Engineer: The target is a CHAP domain-containing protein from Denitrobaculum tricleocarpae: MKPAIHTGKRSLQCVPYAREVSSIGIRGDAWTWWRSAKGRYARGHTPEVGAVLVLSKTKRLRYGHLAVVAEVLNDREVLVHQANWLNRGRIHRYTPVVDVSPNNDWSSVRVWYTPGQKYGKRAYKVSGFIYPDTLEAKR

The starting binder is a nanobody, numbered sequentially along its chain: EVQLVESGGGLVQTGDSLRLSCAASGSTFRIHYAAWFRQAPGKQRELVARVMGKNFKDYADFAKVRFTISRDTAKQTVYLQMSSLRPEDTAVYYCAVYSRRRFYWGQGTQVTVSS

Backbone model:
Amino acid sequence: MKPAIHTGKRSLQCVPYAREVSSIGIRGDAWTWWRSAKGRYARGHTPEVGAVLVLSKTKRLRYGHLAVVAEVLNDREVLVHQANWLNRGRIHRYTPVVDVSPNNDWSSVRVWYTPGQKYGKRAYKVSGFIYPDTLEAKR
Amino acid sequence: EVQLVESGGGLVQTGDSLRLSCAASGSTFRIHYAAWFRQAPGKQRELVARVMGKNFKDYADFAKVRFTISRDTAKQTVYLQMSSLRPEDTAVYYCAVYSRRRFYWGQGTQVTVSS
Repeated sequence: MKPAIHTGKRSLQCVPYAREVSSIGIRGDAWTWWRSAKGRYARGHTPEVGAVLVLSKTKRLRYGHLAVVAEVLNDREVLVHQANWLNRGRIHRYTPVVDVSPNNDWSSVRVWYTPGQKYGKRAYKVSGFIYPDTLEAKR
Repeated sequence: EVQLVESGGGLVQTGDSLRLSCAASGSTFRIHYAAWFRQAPGKQRELVARVMGKNFKDYADFAKVRFTISRDTAKQTVYLQMSSLRPEDTAVYYCAVYSRRRFYWGQGTQVTVSS
């Protein structure tokens, strides 16, 4: 699957889109999902299909960001589905994300810039991954 | 252990329809991601269709018009409705489900479309 941007009739924010394409029913600003998942969903620092990647709130990413892992390509690369990645609420499917942390702990990532067909220059801080399985007796 | 059981394959004529099923046995978990793949003789296994999360569906280009993926969450079953079948659709069709941080694969069901 190739990275693609889909044009819609109205803006989609990353949070409602993440709820739509994942099984994770958290609400609130993107950066708060990491905290809000505690005790409700498993959390970790390794990408898995269906997990929500949570980018931390920063000066340039005021509300953080959410993306849903669609594929794991290798130890350092995944494809994600997301909306509103610096792009007026547009949907971005199969966007590459690369782990650029020194220790391969997924603490810092760069995100593919689809119009330029290359990874963007800026590294983004990662809170972690929220997994779709709930913390129930049979998890 | 979760097992996937595929069914619904067979020998059909060009233009026919088939519905493939993939049932998860012994399962008490939700299917968060499911996909159908196919592999024709001498070719690489390729994605046909996938579902994930609440409402996401995606299809390979060859499948967009003729095939429909769906789920019955009560039965823990994934379906592939195939219509207007062509000889080039001849392949073994595999179901894949991602749940509890691992992939589960079926053994495949043969679909053969004669001219």

Analyst: Every structure and binding change here is a computed prediction, not a measurement.

Engineer: The first step changes the binder's glycine 53 to lysine. This CDR2 glycine just grazes target residues Glu20 through Ser23. What happens?

Analyst: The calculation strongly disfavors it and finds no reliable binding arrangement. There is probably too little room for a long, charged side chain.

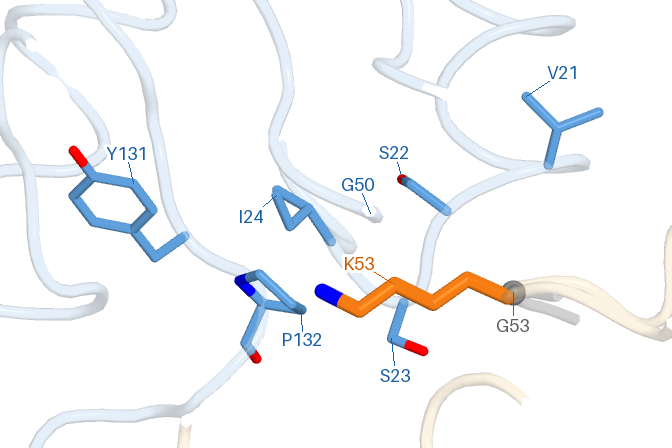
Glycine 53 to lysine, overlaid on the earlier pose near target Val21, Ser22 and Ser23, with the old side chain gray, the new one orange and target residues blue. In every panel, a dashed line is a polar contact in that particular model; the text counts only contacts that most of the models share.

Engineer: What about tyrosine 98 to tryptophan in CDR3? The tyrosine hydrogen-bonds to target Glu48 and rests against Val49.

Analyst: Computed binding goes down. Tryptophan touches both residues without making that hydrogen bond, and CDR2 loses backbone bonds to target Glu20 and Ser22. The larger ring apparently cannot make up for the missing hydroxyl.

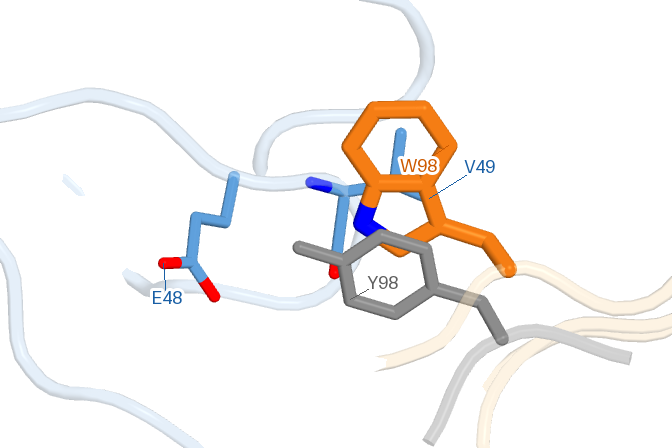
Tyrosine 98 to tryptophan, beside target Glu48 and Val49.

Engineer: In CDR2, take lysine 54 to histidine. The lysine's backbone hydrogen-bonds to the backbone of target Glu20 and Ser22.

Analyst: That is expected to hurt badly, and the complex cannot be modelled with confidence. Histidine could offer the same backbone bonds, so the contacts don't explain the loss.

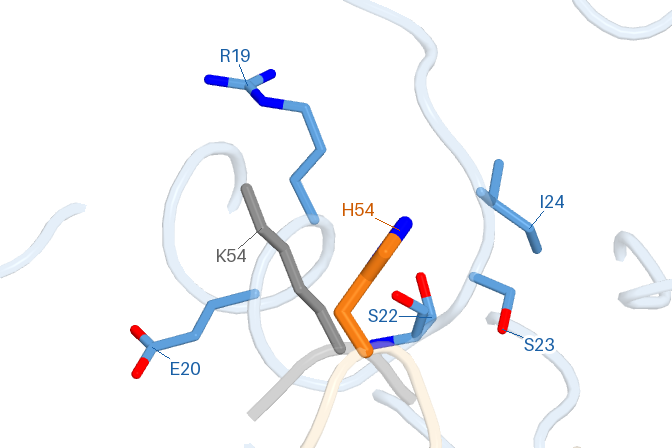
Lysine 54 to histidine, near target Arg19, Glu20 and Ser22.

Engineer: Now histidine 32 to tyrosine with arginine 100 to glycine. The CDR1 histidine hydrogen-bonds to target Ser23 and Asp133 and leans on Pro132, while the CDR3 arginine only brushes Asp133.

Analyst: The pair is heavily disfavored by the calculation, with no dependable placement. Tyrosine may be too large for the site, or the positive charge near target Asp133 may be missed. Neither change can be singled out.

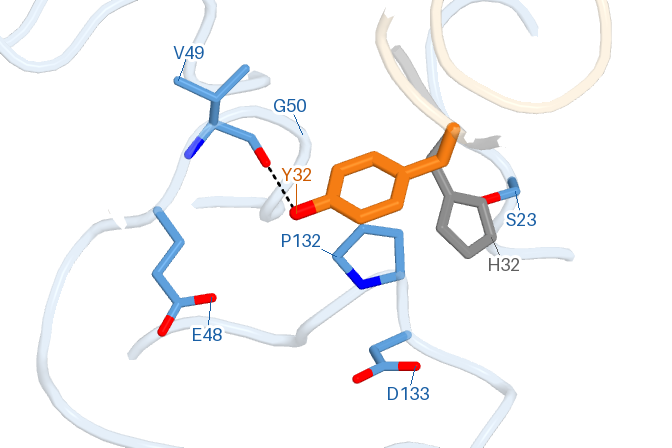
Histidine 32 to tyrosine, near target Ser23, Pro132 and Asp133.

Engineer: How does glycine 53 to leucine fare, at that glancing contact with target Glu20 through Ser23?

Analyst: Computed binding falls steeply, and the binder's position is uncertain. An uncharged side chain fares like lysine, which suggests a problem of space or backbone shape.

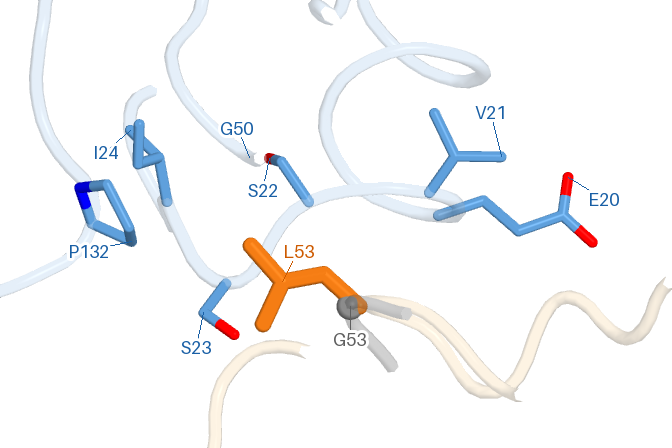
Glycine 53 to leucine, overlaid on the earlier pose near target Glu20 through Ile24.

Engineer: In CDR3, consider serine 99 to arginine with arginine 101 to glycine. The serine skims target Asp133, and the arginine forms a salt bridge with Glu48 and lies against Tyr131.

Analyst: The calculation favors this, making it the best design so far. The binder's Arg99 and Arg100 now form salt bridges with target Asp133, while its His32 loses the hydrogen bond there. Gly101 hardly reaches target Glu48. Positive charge may be better placed near the aspartate, though the changes share the credit.

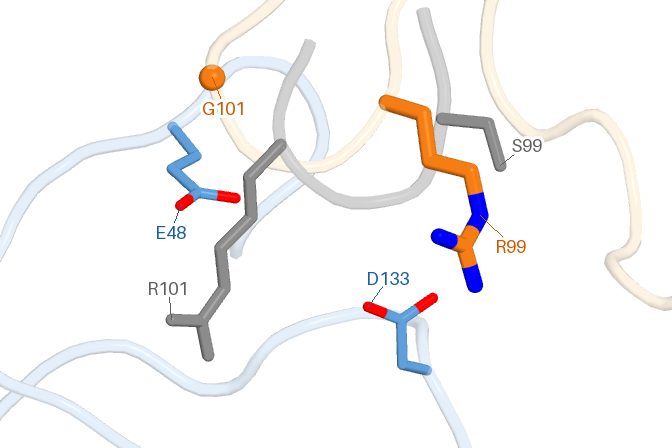
Serine 99 to arginine and arginine 101 to glycine, near target Glu48 and Asp133, with the old binder overlaid on the new pose.

Engineer: Keeping those, what does tyrosine 33 to arginine do? That CDR1 ring sits against target Val49.

Analyst: It is expected to hurt a great deal, and no trustworthy complex emerges. A charged group is probably a poor partner for the nonpolar valine.

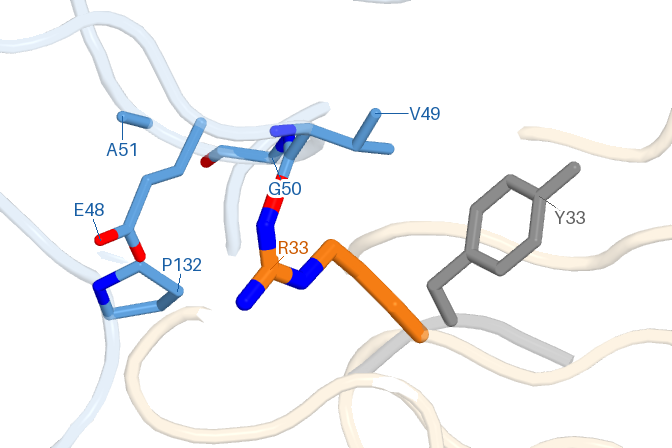
Tyrosine 33 to arginine, near target Glu48, Val49 and Gly50.

Engineer: Next is arginine 50 to tyrosine in CDR2, where the arginine has a salt bridge with target Glu71.

Analyst: Computed binding goes up, so this becomes the best design so far. Tyrosine nestles against target Met1 and Tyr94 and hydrogen-bonds to His81 and Tyr94, although the binder's Asp58 stops packing against Tyr94. A ring with a polar tip seems to suit this mixed surface better than the salt bridge does.

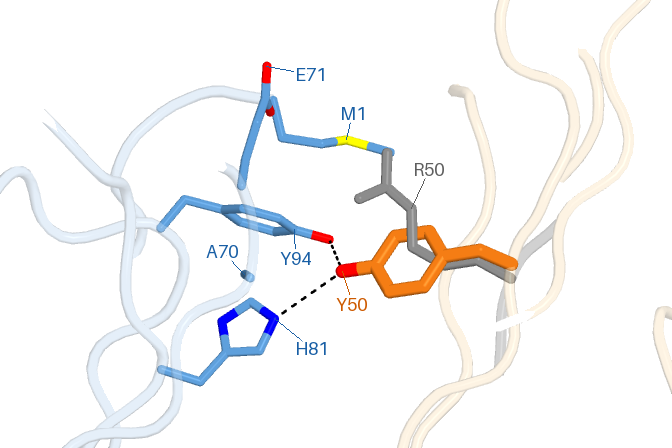
Arginine 50 to tyrosine, among target Met1, Glu71, His81 and Tyr94.

Engineer: On that design, take histidine 32 to lysine with asparagine 55 to arginine. The histidine hydrogen-bonds to target Ser23 and touches Pro132, and the CDR2 asparagine scarcely meets Glu20.

Analyst: Together they are disfavored by the calculation. Lysine keeps the packing without the hydrogen bond, and arginine gains no real contact with target Glu20. The binder's Met52 also leaves target Ala70, and its Tyr98 loses a bond to the target's Val49 backbone. The lost bonds may matter, but the changes cannot be separated.

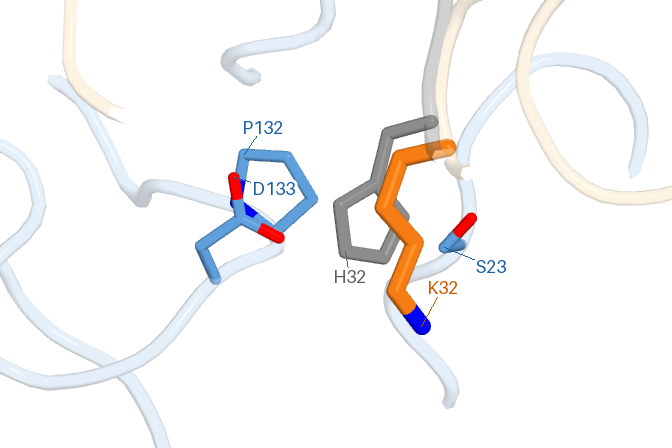
Histidine 32 to lysine, near target Ser23, Pro132 and Asp133.

Engineer: And glycine 53 to threonine with asparagine 55 to serine? The glycine lightly touches target Val21 through Ser23, and the asparagine grazes Glu20.

Analyst: Computed binding drops sharply. Both new residues hydrogen-bond to the backbone of target Glu20, and threonine meets Ser22. However, the binder's His32 loses packing with target Ser23, and its Met52 with Gly50 and Ala70. Threonine may push the loops away, consistent with the other glycine replacements, though serine could contribute.

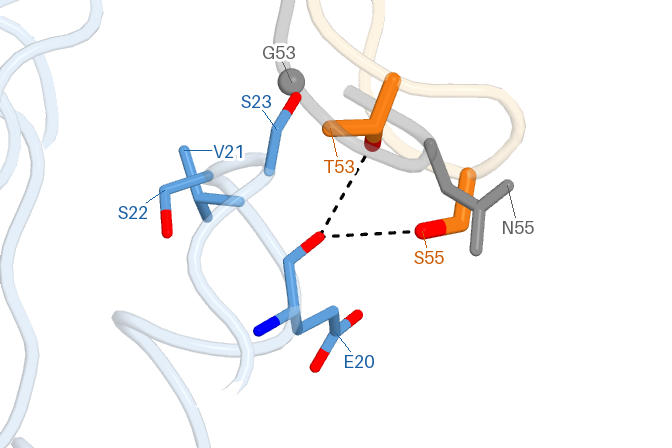
Glycine 53 to threonine and asparagine 55 to serine, beside target Glu20 through Ser23.

Engineer: Back in CDR3, what about glycine 101 to proline? The glycine has only marginal contact with target Glu48.

Analyst: This is expected to help, and it carries forward as the best design so far. Proline itself touches little, but the binder's Tyr98 hydrogen-bonds to target Glu48, its Arg100 settles against that glutamate, and its Met52 reaches target Val68. Proline may stiffen the loop in a useful shape. That apparently outweighs losing salt bridges to target Arg93 and Asp133 and a bond to the Val49 backbone.

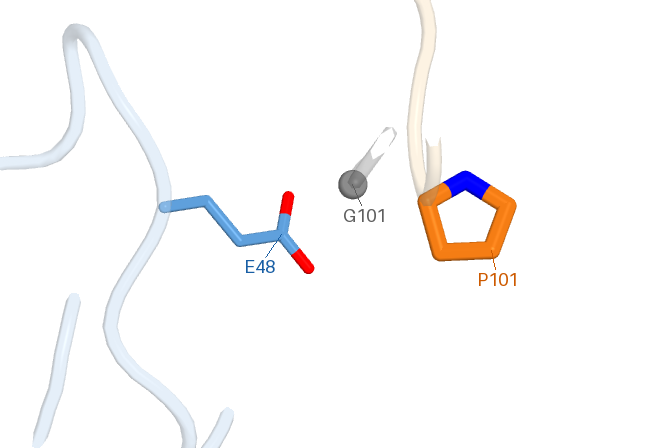
Glycine 101 to proline, near target Glu48.

Engineer: From there, take tyrosine 50 to glutamate. The tyrosine contacts target Met1 and hydrogen-bonds to His81 and Tyr94.

Analyst: The calculation strongly disfavors it, leaving no credible binding arrangement. Glutamate gives up the ring's packing and probably brings negative charge too close to target Glu71.

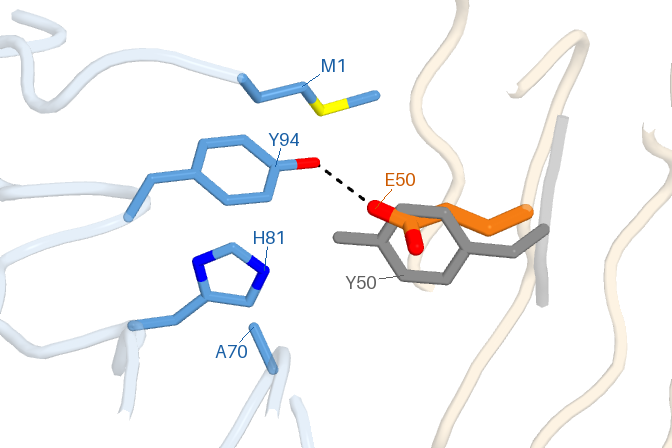
Tyrosine 50 to glutamate, among target Met1, Ala70, His81 and Tyr94.

Engineer: What of proline 101 to tryptophan, where the proline just brushes target Glu48?

Analyst: Computed binding goes far down. Tryptophan lies against target Glu48 and Tyr131, and CDR2 regains a backbone bond to Glu20 and the salt bridge to Arg93. Yet the contacts that the binder's Met52, Tyr98 and Arg100 gained with proline disappear. Loop shape seems to matter more here than direct contact.

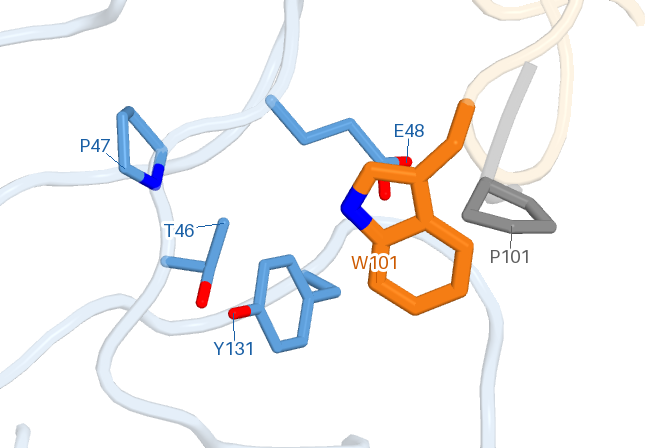
Proline 101 to tryptophan, near target Pro47, Glu48 and Tyr131.

Engineer: How about tyrosine 33 to valine, again at the contact with target Val49?

Analyst: That is expected to hurt. Valine keeps the contact, and CDR1 gains bonds to target Asp133 and Thr134. But the binder's Leu47, Tyr98 and Arg100 lose packing with target Met1, Val49 and Asp133, respectively. The smaller side chain may let the binder shift.

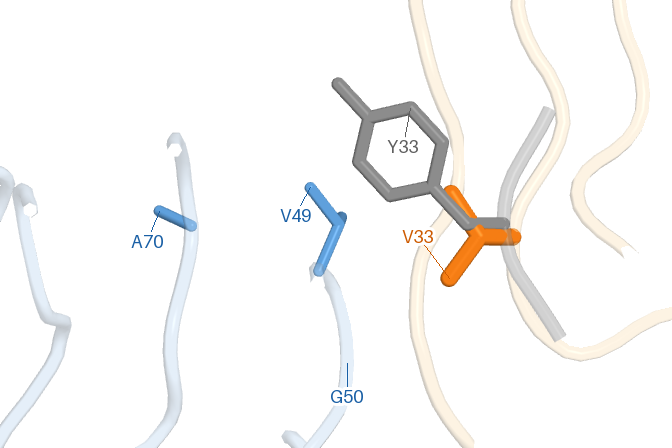
Tyrosine 33 to valine, near target Val49, Gly50 and Ala70.

Engineer: Then tyrosine 33 to isoleucine with tyrosine 98 to methionine? Both rings rest on target Val49, and the binder's Tyr98 also hydrogen-bonds to Glu48.

Analyst: The calculation disfavors the combination. Isoleucine still meets target Val49, but methionine hardly does and makes no bond to Glu48. CDR2 gains backbone bonds to target Glu20 and Val21, while packing against Met1, Gly50 and Tyr94 thins. Either missing ring could be responsible.

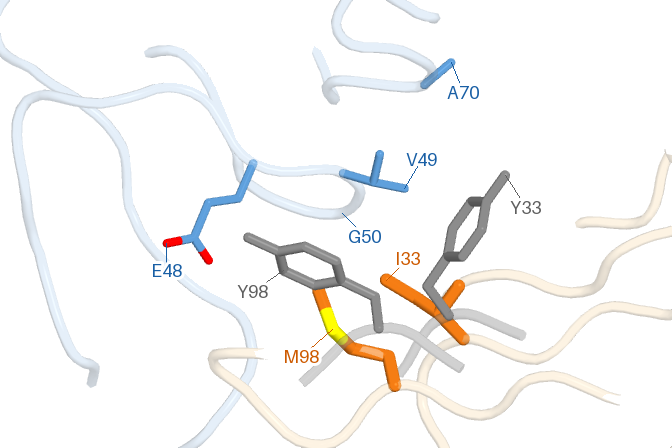
Tyrosine 33 to isoleucine and tyrosine 98 to methionine, near target Glu48, Val49 and Gly50.

Engineer: Which design is best overall?

Analyst: The one with arginine 50 to tyrosine, serine 99 to arginine and arginine 101 to proline. Its interface is modelled confidently, and its computed binding is far above the start: EVQLVESGGGLVQTGDSLRLSCAASGSTFRIHYAAWFRQAPGKQRELVAYVMGKNFKDYADFAKVRFTISRDTAKQTVYLQMSSLRPEDTAVYYCAVYRRPRFYWGQGTQVTVSS

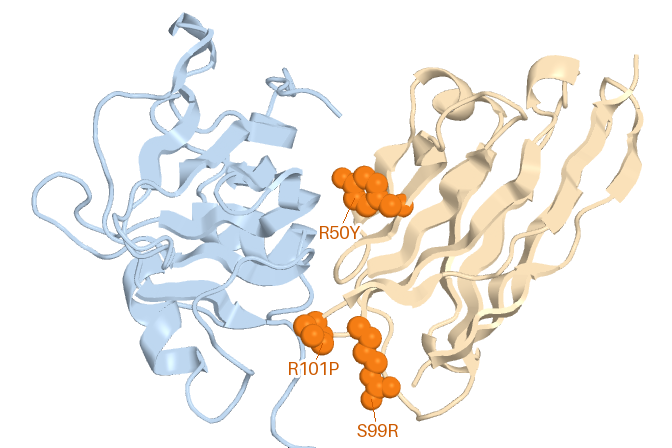
The final complex, with the target pale blue, the binder pale orange and the changed side chains as orange spheres.

Engineer: What does this target want from a binder?

Analyst: The predictions favor tyrosines at binder positions 33 and 98 around target Val49, with Tyr98 bonding to Glu48. They favor another at binder position 50, pairing ring packing with hydrogen bonds to target His81 and Tyr94. In CDR3, they favor arginines near target Glu48 and Asp133, followed by a compact, rigid proline. The binder's His32 and Lys54 are best kept beside target Ser22 and Ser23. Its Met52, Phe56 and Phe103 supply nonpolar packing, though no step varies them.

On the binder, the predictions argue against any side chain at 53, arginine or a smaller nonpolar residue at 33, negative charge at 50, and tryptophan at 98 or 101. New local contacts are not expected to pay when they disturb the fit elsewhere.